Side-chain swaps in a nanobody against molybdopterin converting factor subunit 1

The starting design was a 121-residue nanobody modelled against molybdopterin converting factor subunit 1 from Pseudomonadota, with all three of its CDR loops resting on the target. Every structure and binding outcome described here was computed, not measured.

Target sequence: MVKLMYFAQLAETLDCTSEQVTLPVSVGNVSQLVDWLGRREDACWKALAGDKVAVMVNRQPSGPETAIKDGDEIAFIPERLK

Starting nanobody: QLQLVETGGGLVKPGGSLRLSCVVSGFSIEDSFMAWVRQAPGKELEWVSSIVVFLNFIYYEDSVKGRFTISTDNAKNTLYLQMSSLKPEDTAVYYCARIRFIYGRGYLDHWGQGTQVTVSS

Folding the sequences together gives this model.
């Protein structure tokens, strides 16, 4: 299982601050996670793919190819800089 | 114009301590993702520690965990790295940097000229 956290206006848009999920075997990196979450019925989840959304894996900056494993903490944080 | 200025480096014996400072102008560190990175001679750049300042989300590389502490003084727009129990393998030029993101990919968009830390007998 992994812990997902959504910060600032993302929490408001998604009406969710955090959740724990079991990832399907097809989701092994950040890009696949964002895509998987964006397939949810409510279109608001596509906001996680925004170009100014930082994705942190275990509090470390990440990129689309960054691996995700069981026990990881994933934070979605909108950048504040203009 | 953005400026990051690192100070506080020097020569220190193994087991010693140093405090690095990074004075930032041109943007607010409180709203920023900030990092300390280092480069030893002939080596690639290494992430040391990072902080999402407004969330106090802190990361340490395993080799420095328990010995180094990242912190900020937002009123002075200054980032710190307190280093203790220093080892010869900590010898490097240390840089303060800002992290930005483009389509989910993190990168360093600005950094200072660095401050030399040398740990030697």
């Amino acid at each position: 299982m992994v812990k997902l956290m959504y910060f600032a206006q993302l929490a408001e848009t998604l009406d969710c601050t955090s959740e724990q999920v079991t990832l399907p075997v097809s989701v092994g990196n950040v890009s696949q996670l964002v895509d998987w979450l964006g397939r949810r019925e409510d279109a608001c989840w596509k906001a996680l793919a925004g170009d100014k959304v930082a994705v942190m894996v275990n509090r470390q900056p990440s990129g689309p190819e960054t691996a995700i494993k069981d026990g990881d903490e994933i934070a979605f944080i909108p950048e504040r800089l203009k | 114009q953005l400026q990051l200025v690192e100070t506080g480096g020097g020569l220190v014996k193994p087991g010693g301590s140093l405090r690095l400072s990074c004075v930032v102008s041109g943007f607010s560190i409180e709203d920023s993702f900030m990092a300390w990175v280092r480069q030893a001679p002939g080596k690639e750049l290494e992430w040391v520690s990072s902080i999402v300042v407004f969330l106090n989300f802190i990361y340490y590389e395993d080799s420095v965990k328990g010995r180094f502490t990242i912190s900020t003084d937002n009123a002075k727009n200054t980032l710190y790295l307190q280093m203790s129990s220093l080892k010869p393998e900590d010898t490097a030029v240390y840089y303060c940097a800002r992290i930005r993101f483009i389509y989910g990919r993190g990168y360093l968009d600005h950094w200072g000229q660095g401050t030399q830390v040398t740990v030697s007998s």

Residues are numbered sequentially along each chain, not by an antibody scheme. In CDR2, V52, F54, L55 and F57 covered a hydrophobic patch formed by the target's strand residues M5, F7, A75 and I77. Binder F33 and F101 lay on target A54 and M56. Salt bridges joined binder D31, R100 and R105 to target R80, E79 and E65, respectively. Each variant was made from, and compared with, the best design so far, called the template.

1. S50Y put a large aromatic ring in CDR2, where the serine only grazed target R59 and P61. The variant was predicted to bind far more weakly, and no reliable pose emerged. There may have been too little room for tyrosine beside this target loop.

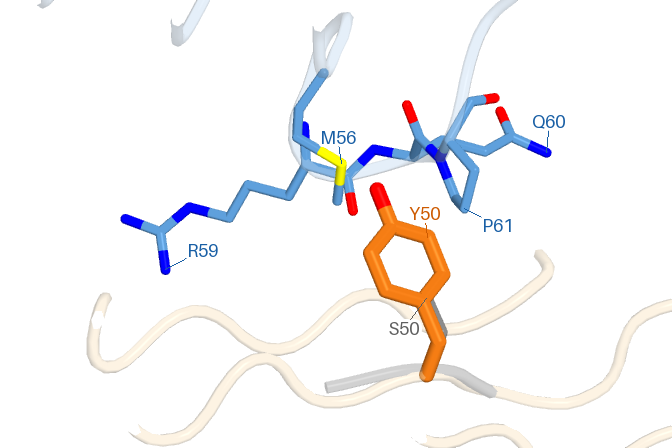
S50Y laid onto the template's pose, with the old side chain in gray, the new one in orange, and target M56, R59, Q60 and P61 in blue. In every panel, a dashed line is a polar contact in that particular model; the description keeps to bonds found in a majority of the models.

2. F57I replaced the CDR2 ring that rested on target M5, F7, R59 and A75. Predicted affinity was lower. The complex could not be modelled with confidence, but a short, branched side chain would plausibly cover less of this patch than a flat ring.

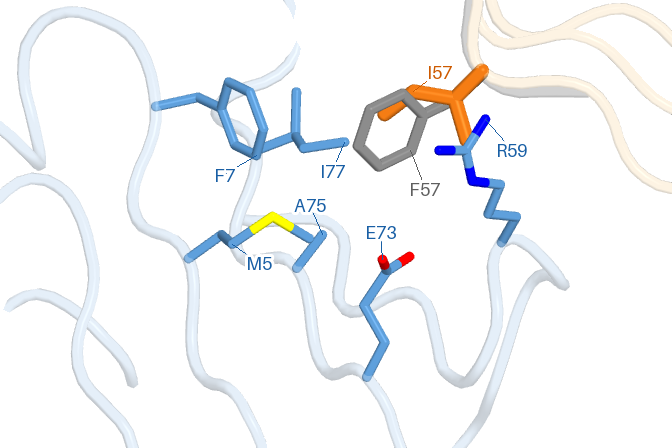
F57I laid onto the template's pose, near target M5, F7, R59 and A75.

3. G104K added a long, positive side chain in CDR3, where glycine had only brushed target V53, S62, G63 and P64. This variant was predicted to bind far more tightly and became the template. The lysine hydrogen-bonded to the backbone of target L48, G50 and V53 and lay against A49, V55 and P64. Backbone carbonyl oxygens are good partners for an ammonium group, which probably explained the gain. Nearby, binder Y103 lost its contacts with target D51, and binder R100 no longer sat close to the like charge of target K52.

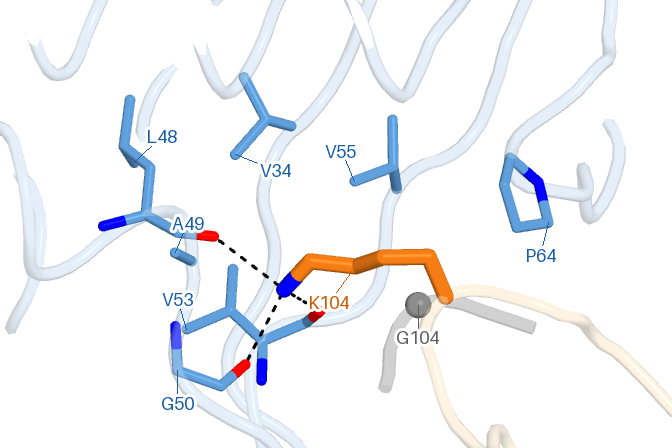
G104K among target L48, A49, G50, V53, V55 and P64.

4. K104R kept the charge but changed the group that bonded to the backbone of target L48, G50 and V53. The calculation strongly disfavored it. Arginine bonded to the backbone of target A49 instead and retained packing only on V55. Its broad, flat guanidinium group apparently fitted the site less well than lysine's compact tip.

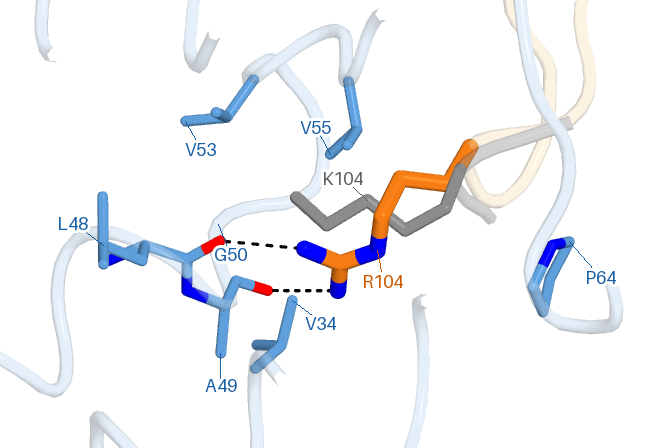
K104R with target L48, A49, G50, V53 and V55.

5. F57L exchanged an aromatic side chain for an aliphatic one where the template touched target M5, F7, M56, R59, A75 and I77. Predicted affinity was much lower. Of those partners, leucine kept only F7. Together with the isoleucine variant, this suggested that hydrophobicity was insufficient without the reach and flat face of a ring.

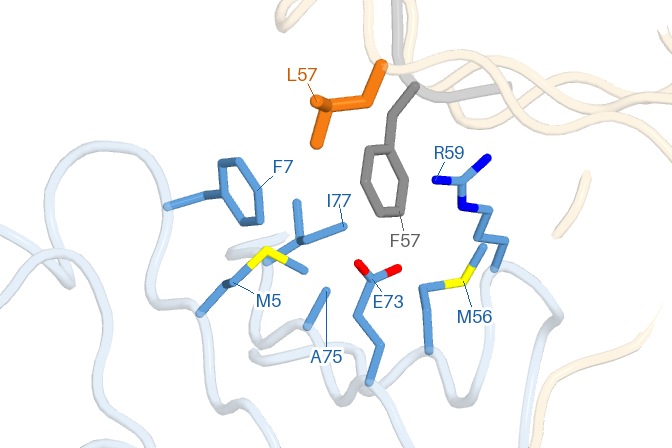
F57L with target M5, F7, M56, R59, A75 and I77.

6. K104Q/R105W removed two positive charges from CDR3. K104 had bonded to the target backbone, while R105 had leaned on target P64 and paired with E65. The variant was predicted to bind worse. Glutamine touched target V30, V34 and V55 without lysine's hydrogen bonds, and tryptophan kept the P64 contact without the salt bridge. Either loss could have contributed, and this variant did not separate them.

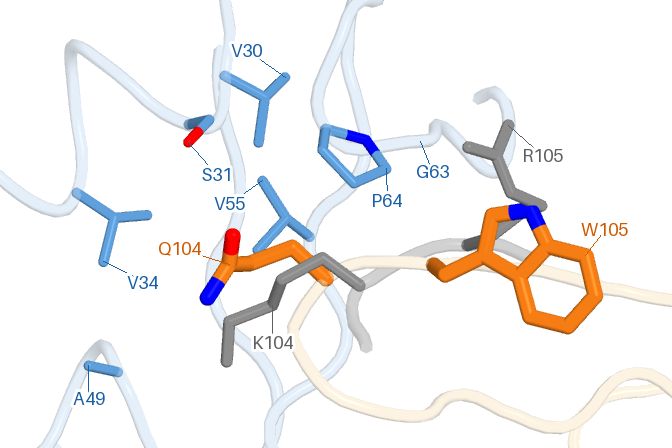
K104Q/R105W with target V30, V34, V55 and P64.

7. G106L placed a bulky side chain on a CDR3 glycine whose backbone hydrogen-bonded to that of target S62. It was predicted to bind far worse. Leucine reached target P61, but the backbone bond disappeared, binder W47 and I99 lost contact with P61, and binder F57 left target M5. The leucine seemed to make room for itself at its neighbors' expense.

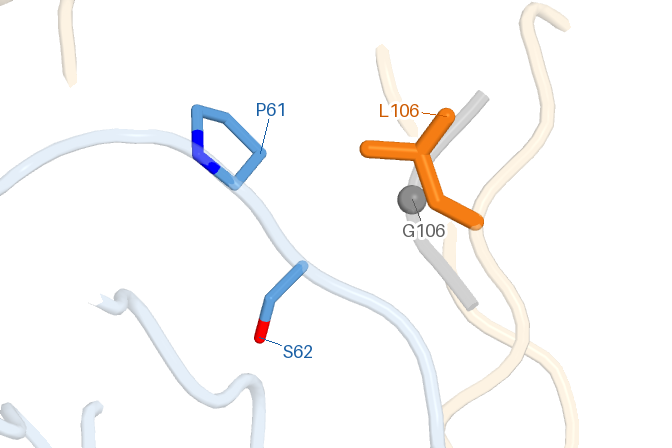
G106L beside target P61 and S62.

8. L55R/Y59D introduced two charges into CDR2. Binder L55 had rested on target F7 and I77, and binder Y59 had lain along target R59 and Q60, hydrogen-bonding to the latter. The pair was heavily disfavored by the calculation and gave no trustworthy pose. A charge on the hydrophobic patch and the loss of the tyrosine ring were both plausible costs, though neither was isolated.

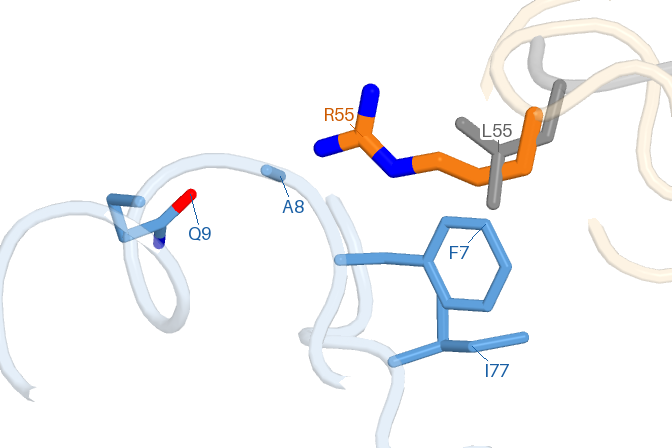
L55R laid onto the template's pose, near target F7, A8, Q9 and I77.

9. F57Y added a hydroxyl to the ring covering target M5, F7, M56, R59, A75 and I77. Predicted affinity was higher, and the swap joined G104K in the template. Tyrosine kept all of that packing and formed a hydrogen bond to target E73, while binder R98 regained a contact with target L81. The likely advantage was a polar tip that met the carboxylate at the edge of the patch while the ring stayed in place.

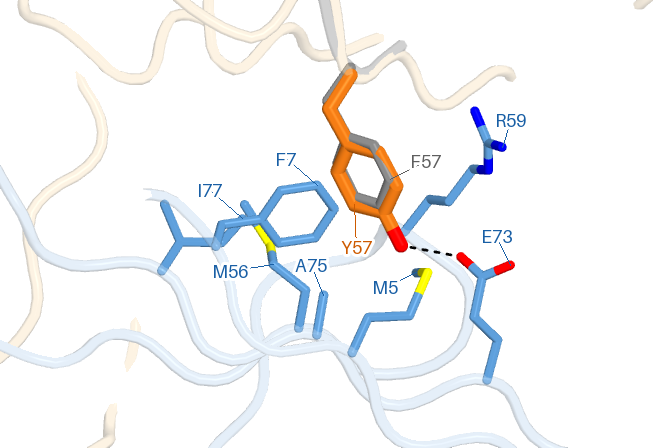
F57Y with target M5, F7, M56, E73, A75 and I77.

10. R98F replaced a CDR3 arginine that lay against target L81. The variant was predicted to bind much more weakly. Phenylalanine found no lasting contact with the target, and binder R100 lost its salt bridge to target E79, although binder Y103 touched target D51 again. These indirect changes suggested that R98 helped hold CDR3 in shape.

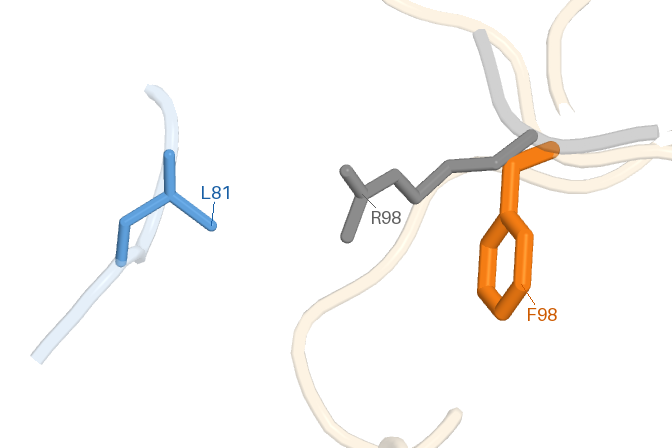
R98F near target L81.

11. S32L/G106P changed a CDR1 serine that scarcely reached target L81 and the glycine bonded to the backbone of target S62. The calculation favored the pair, and both swaps entered the template. L32 settled against target L81, as did binder F27, and P106 lay on target P61 and S62 without the backbone bond. Elsewhere, binder S50 took over from I99 in packing on target P61, and binder Y59 lost its hydrogen bond to target Q60. Better burial of L81 may have helped, and compact, rigid proline may have fitted where leucine had not, but neither swap could be credited alone.

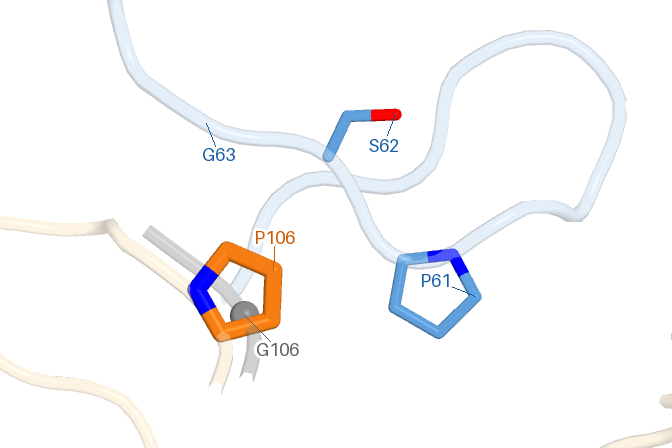
G106P beside target P61, S62 and G63.

12. D31N/L55Y neutralized the CDR1 partner of target R80 and enlarged the residue lying on target F7 and I77. This combination was predicted to bind more weakly. Tyrosine kept leucine's partners, added target A8 and L81, and bonded to the A8 backbone. N31, however, made no stable contact, and binder F54 also lost hold of target R80. Losing the salt bridge may have outweighed the new contacts, though the tyrosine could have carried its own cost.

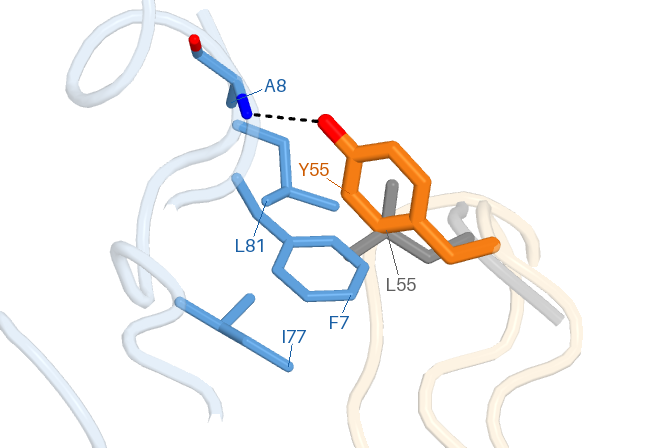
L55Y with target F7, A8, I77 and L81.

13. L55I/Y57F moved the branch point of the side chain on target F7 and I77 and removed the hydroxyl bonded to target E73. Predicted affinity was lower. Both residues kept their packing partners, but the E73 bond was gone, as was a backbone hydrogen bond from binder I58 to target R59. Given variant 9, the missing hydroxyl was a likely cause, while the effect of isoleucine remained unclear.

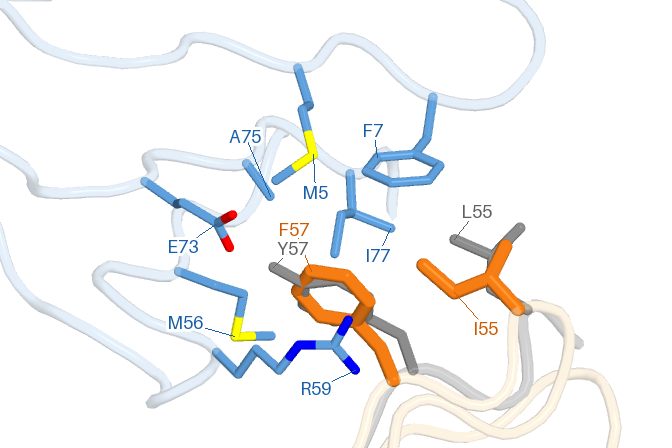
L55I/Y57F with target M5, F7, R59, E73 and I77.

14. Y59R put a positive charge in place of the binder ring that lay along target R59 and Q60. It was disfavored by the calculation. The new arginine kept both contacts and added a hydrogen bond to the backbone of target N58, so the contacts did not readily explain the result.

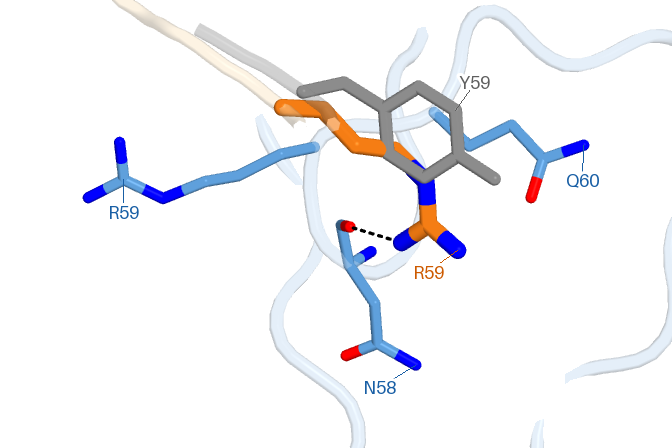
Binder swap Y59R beside target N58, R59 and Q60.

15. S28D added a negative charge at a CDR1 position that had no persistent contact with the target. Predicted affinity was essentially unchanged, and the template was kept. Aspartate made no lasting contact either, as would be expected outside the interface.

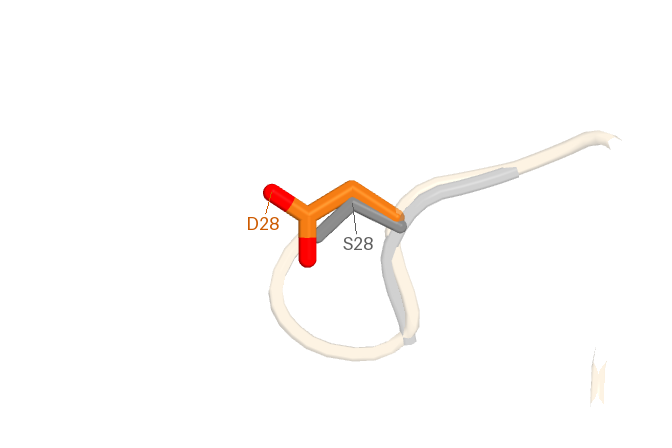
S28D, with no target residue close enough to be drawn.

16. R105V shortened the CDR3 side chain that touched target P64 and formed a salt bridge with E65. The variant was predicted to bind about as well, and the swap was not carried forward. Valine kept the P64 contact, which binder K104 now shared, but gave up the salt bridge. That ion pair probably contributed little, hinting that variant 6 had suffered from losing lysine or gaining a bulky tryptophan.

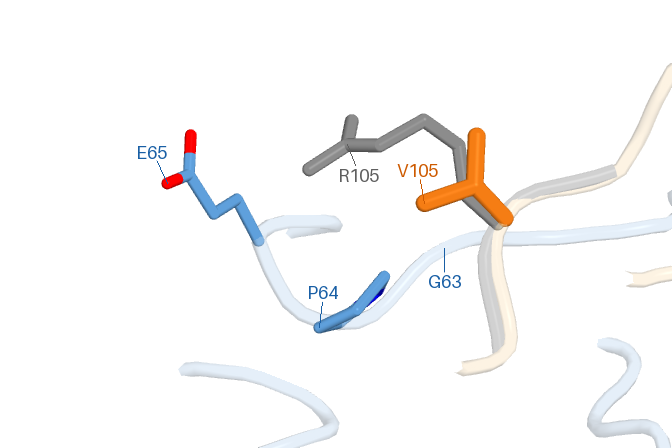
R105V beside target G63, P64 and E65.

17. I99K placed a charge at a hydrophobic CDR3 position that only skimmed target P61 and E79. It was predicted to bind far worse, and its placement on the target was uncertain. The isoleucine's slight contacts did not account for so large an effect, so it may have supported the loop from within.

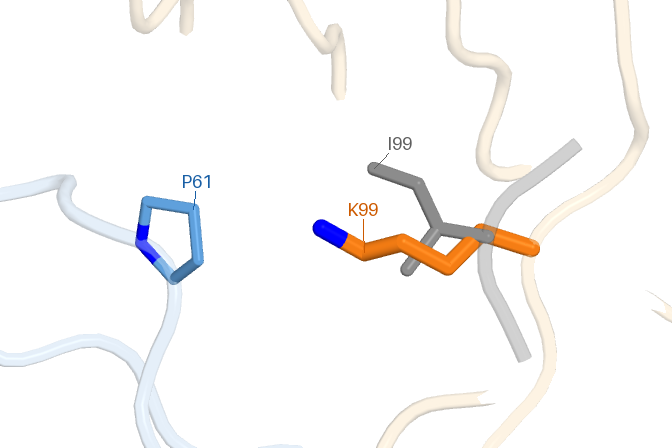
I99K near target P61.

18. Y57R replaced the ring that spanned the target's hydrophobic patch and hydrogen-bonded to its E73. Predicted affinity was far lower. Arginine formed a salt bridge with target E73, but kept packing only on target F7 and R59 and brought its charge close to that of R59. The ion pair apparently could not repay the repulsion and the lost ring.

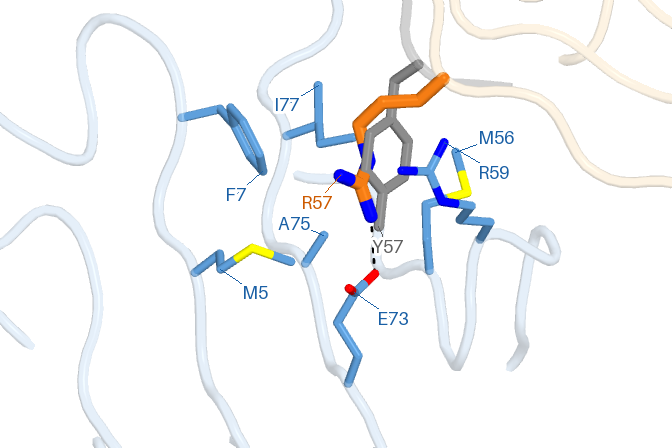
Y57R with target M5, F7, R59, E73, A75 and I77.

The best design overall was variant 11, which carried S32L/F57Y/G104K/G106P. It was predicted to bind far more tightly than the starting design, and its interface was modelled with confidence.

Final nanobody: QLQLVETGGGLVKPGGSLRLSCVVSGFSIEDLFMAWVRQAPGKELEWVSSIVVFLNYIYYEDSVKGRFTISTDNAKNTLYLQMSSLKPEDTAVYYCARIRFIYKRPYLDHWGQGTQVTVSS

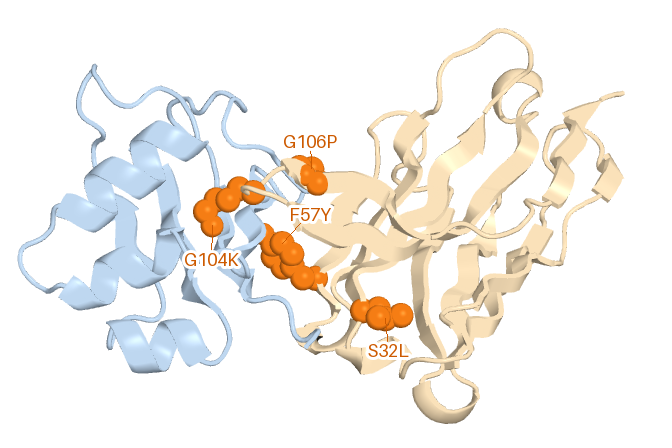
The whole final complex, with the target in pale blue, the binder in pale orange and the side chains of S32L/F57Y/G104K/G106P as orange spheres.

The predictions pointed most clearly to two binder positions. At 57 they favored an aromatic ring across the target's hydrophobic strands, preferably tyrosine, whose hydroxyl reached target E73. At 104 they favored lysine, whose tip met the backbone of target L48, G50 and V53 in a way arginine did not reproduce. Leucine at 32 and proline at 106 were favored as a pair, resting on target L81 and P61, respectively.

The predictions also favored keeping binder Y59, R98 and I99 and, less certainly because they were changed only in pairs, D31 opposite target R80 and L55 on the hydrophobic patch. Binder positions 28 and 105 tolerated aspartate and valine, respectively. The choices to avoid, by these calculations, were an aliphatic or positively charged residue at 57, a bulky ring at 50, leucine at 106, and arginine in place of lysine at 104.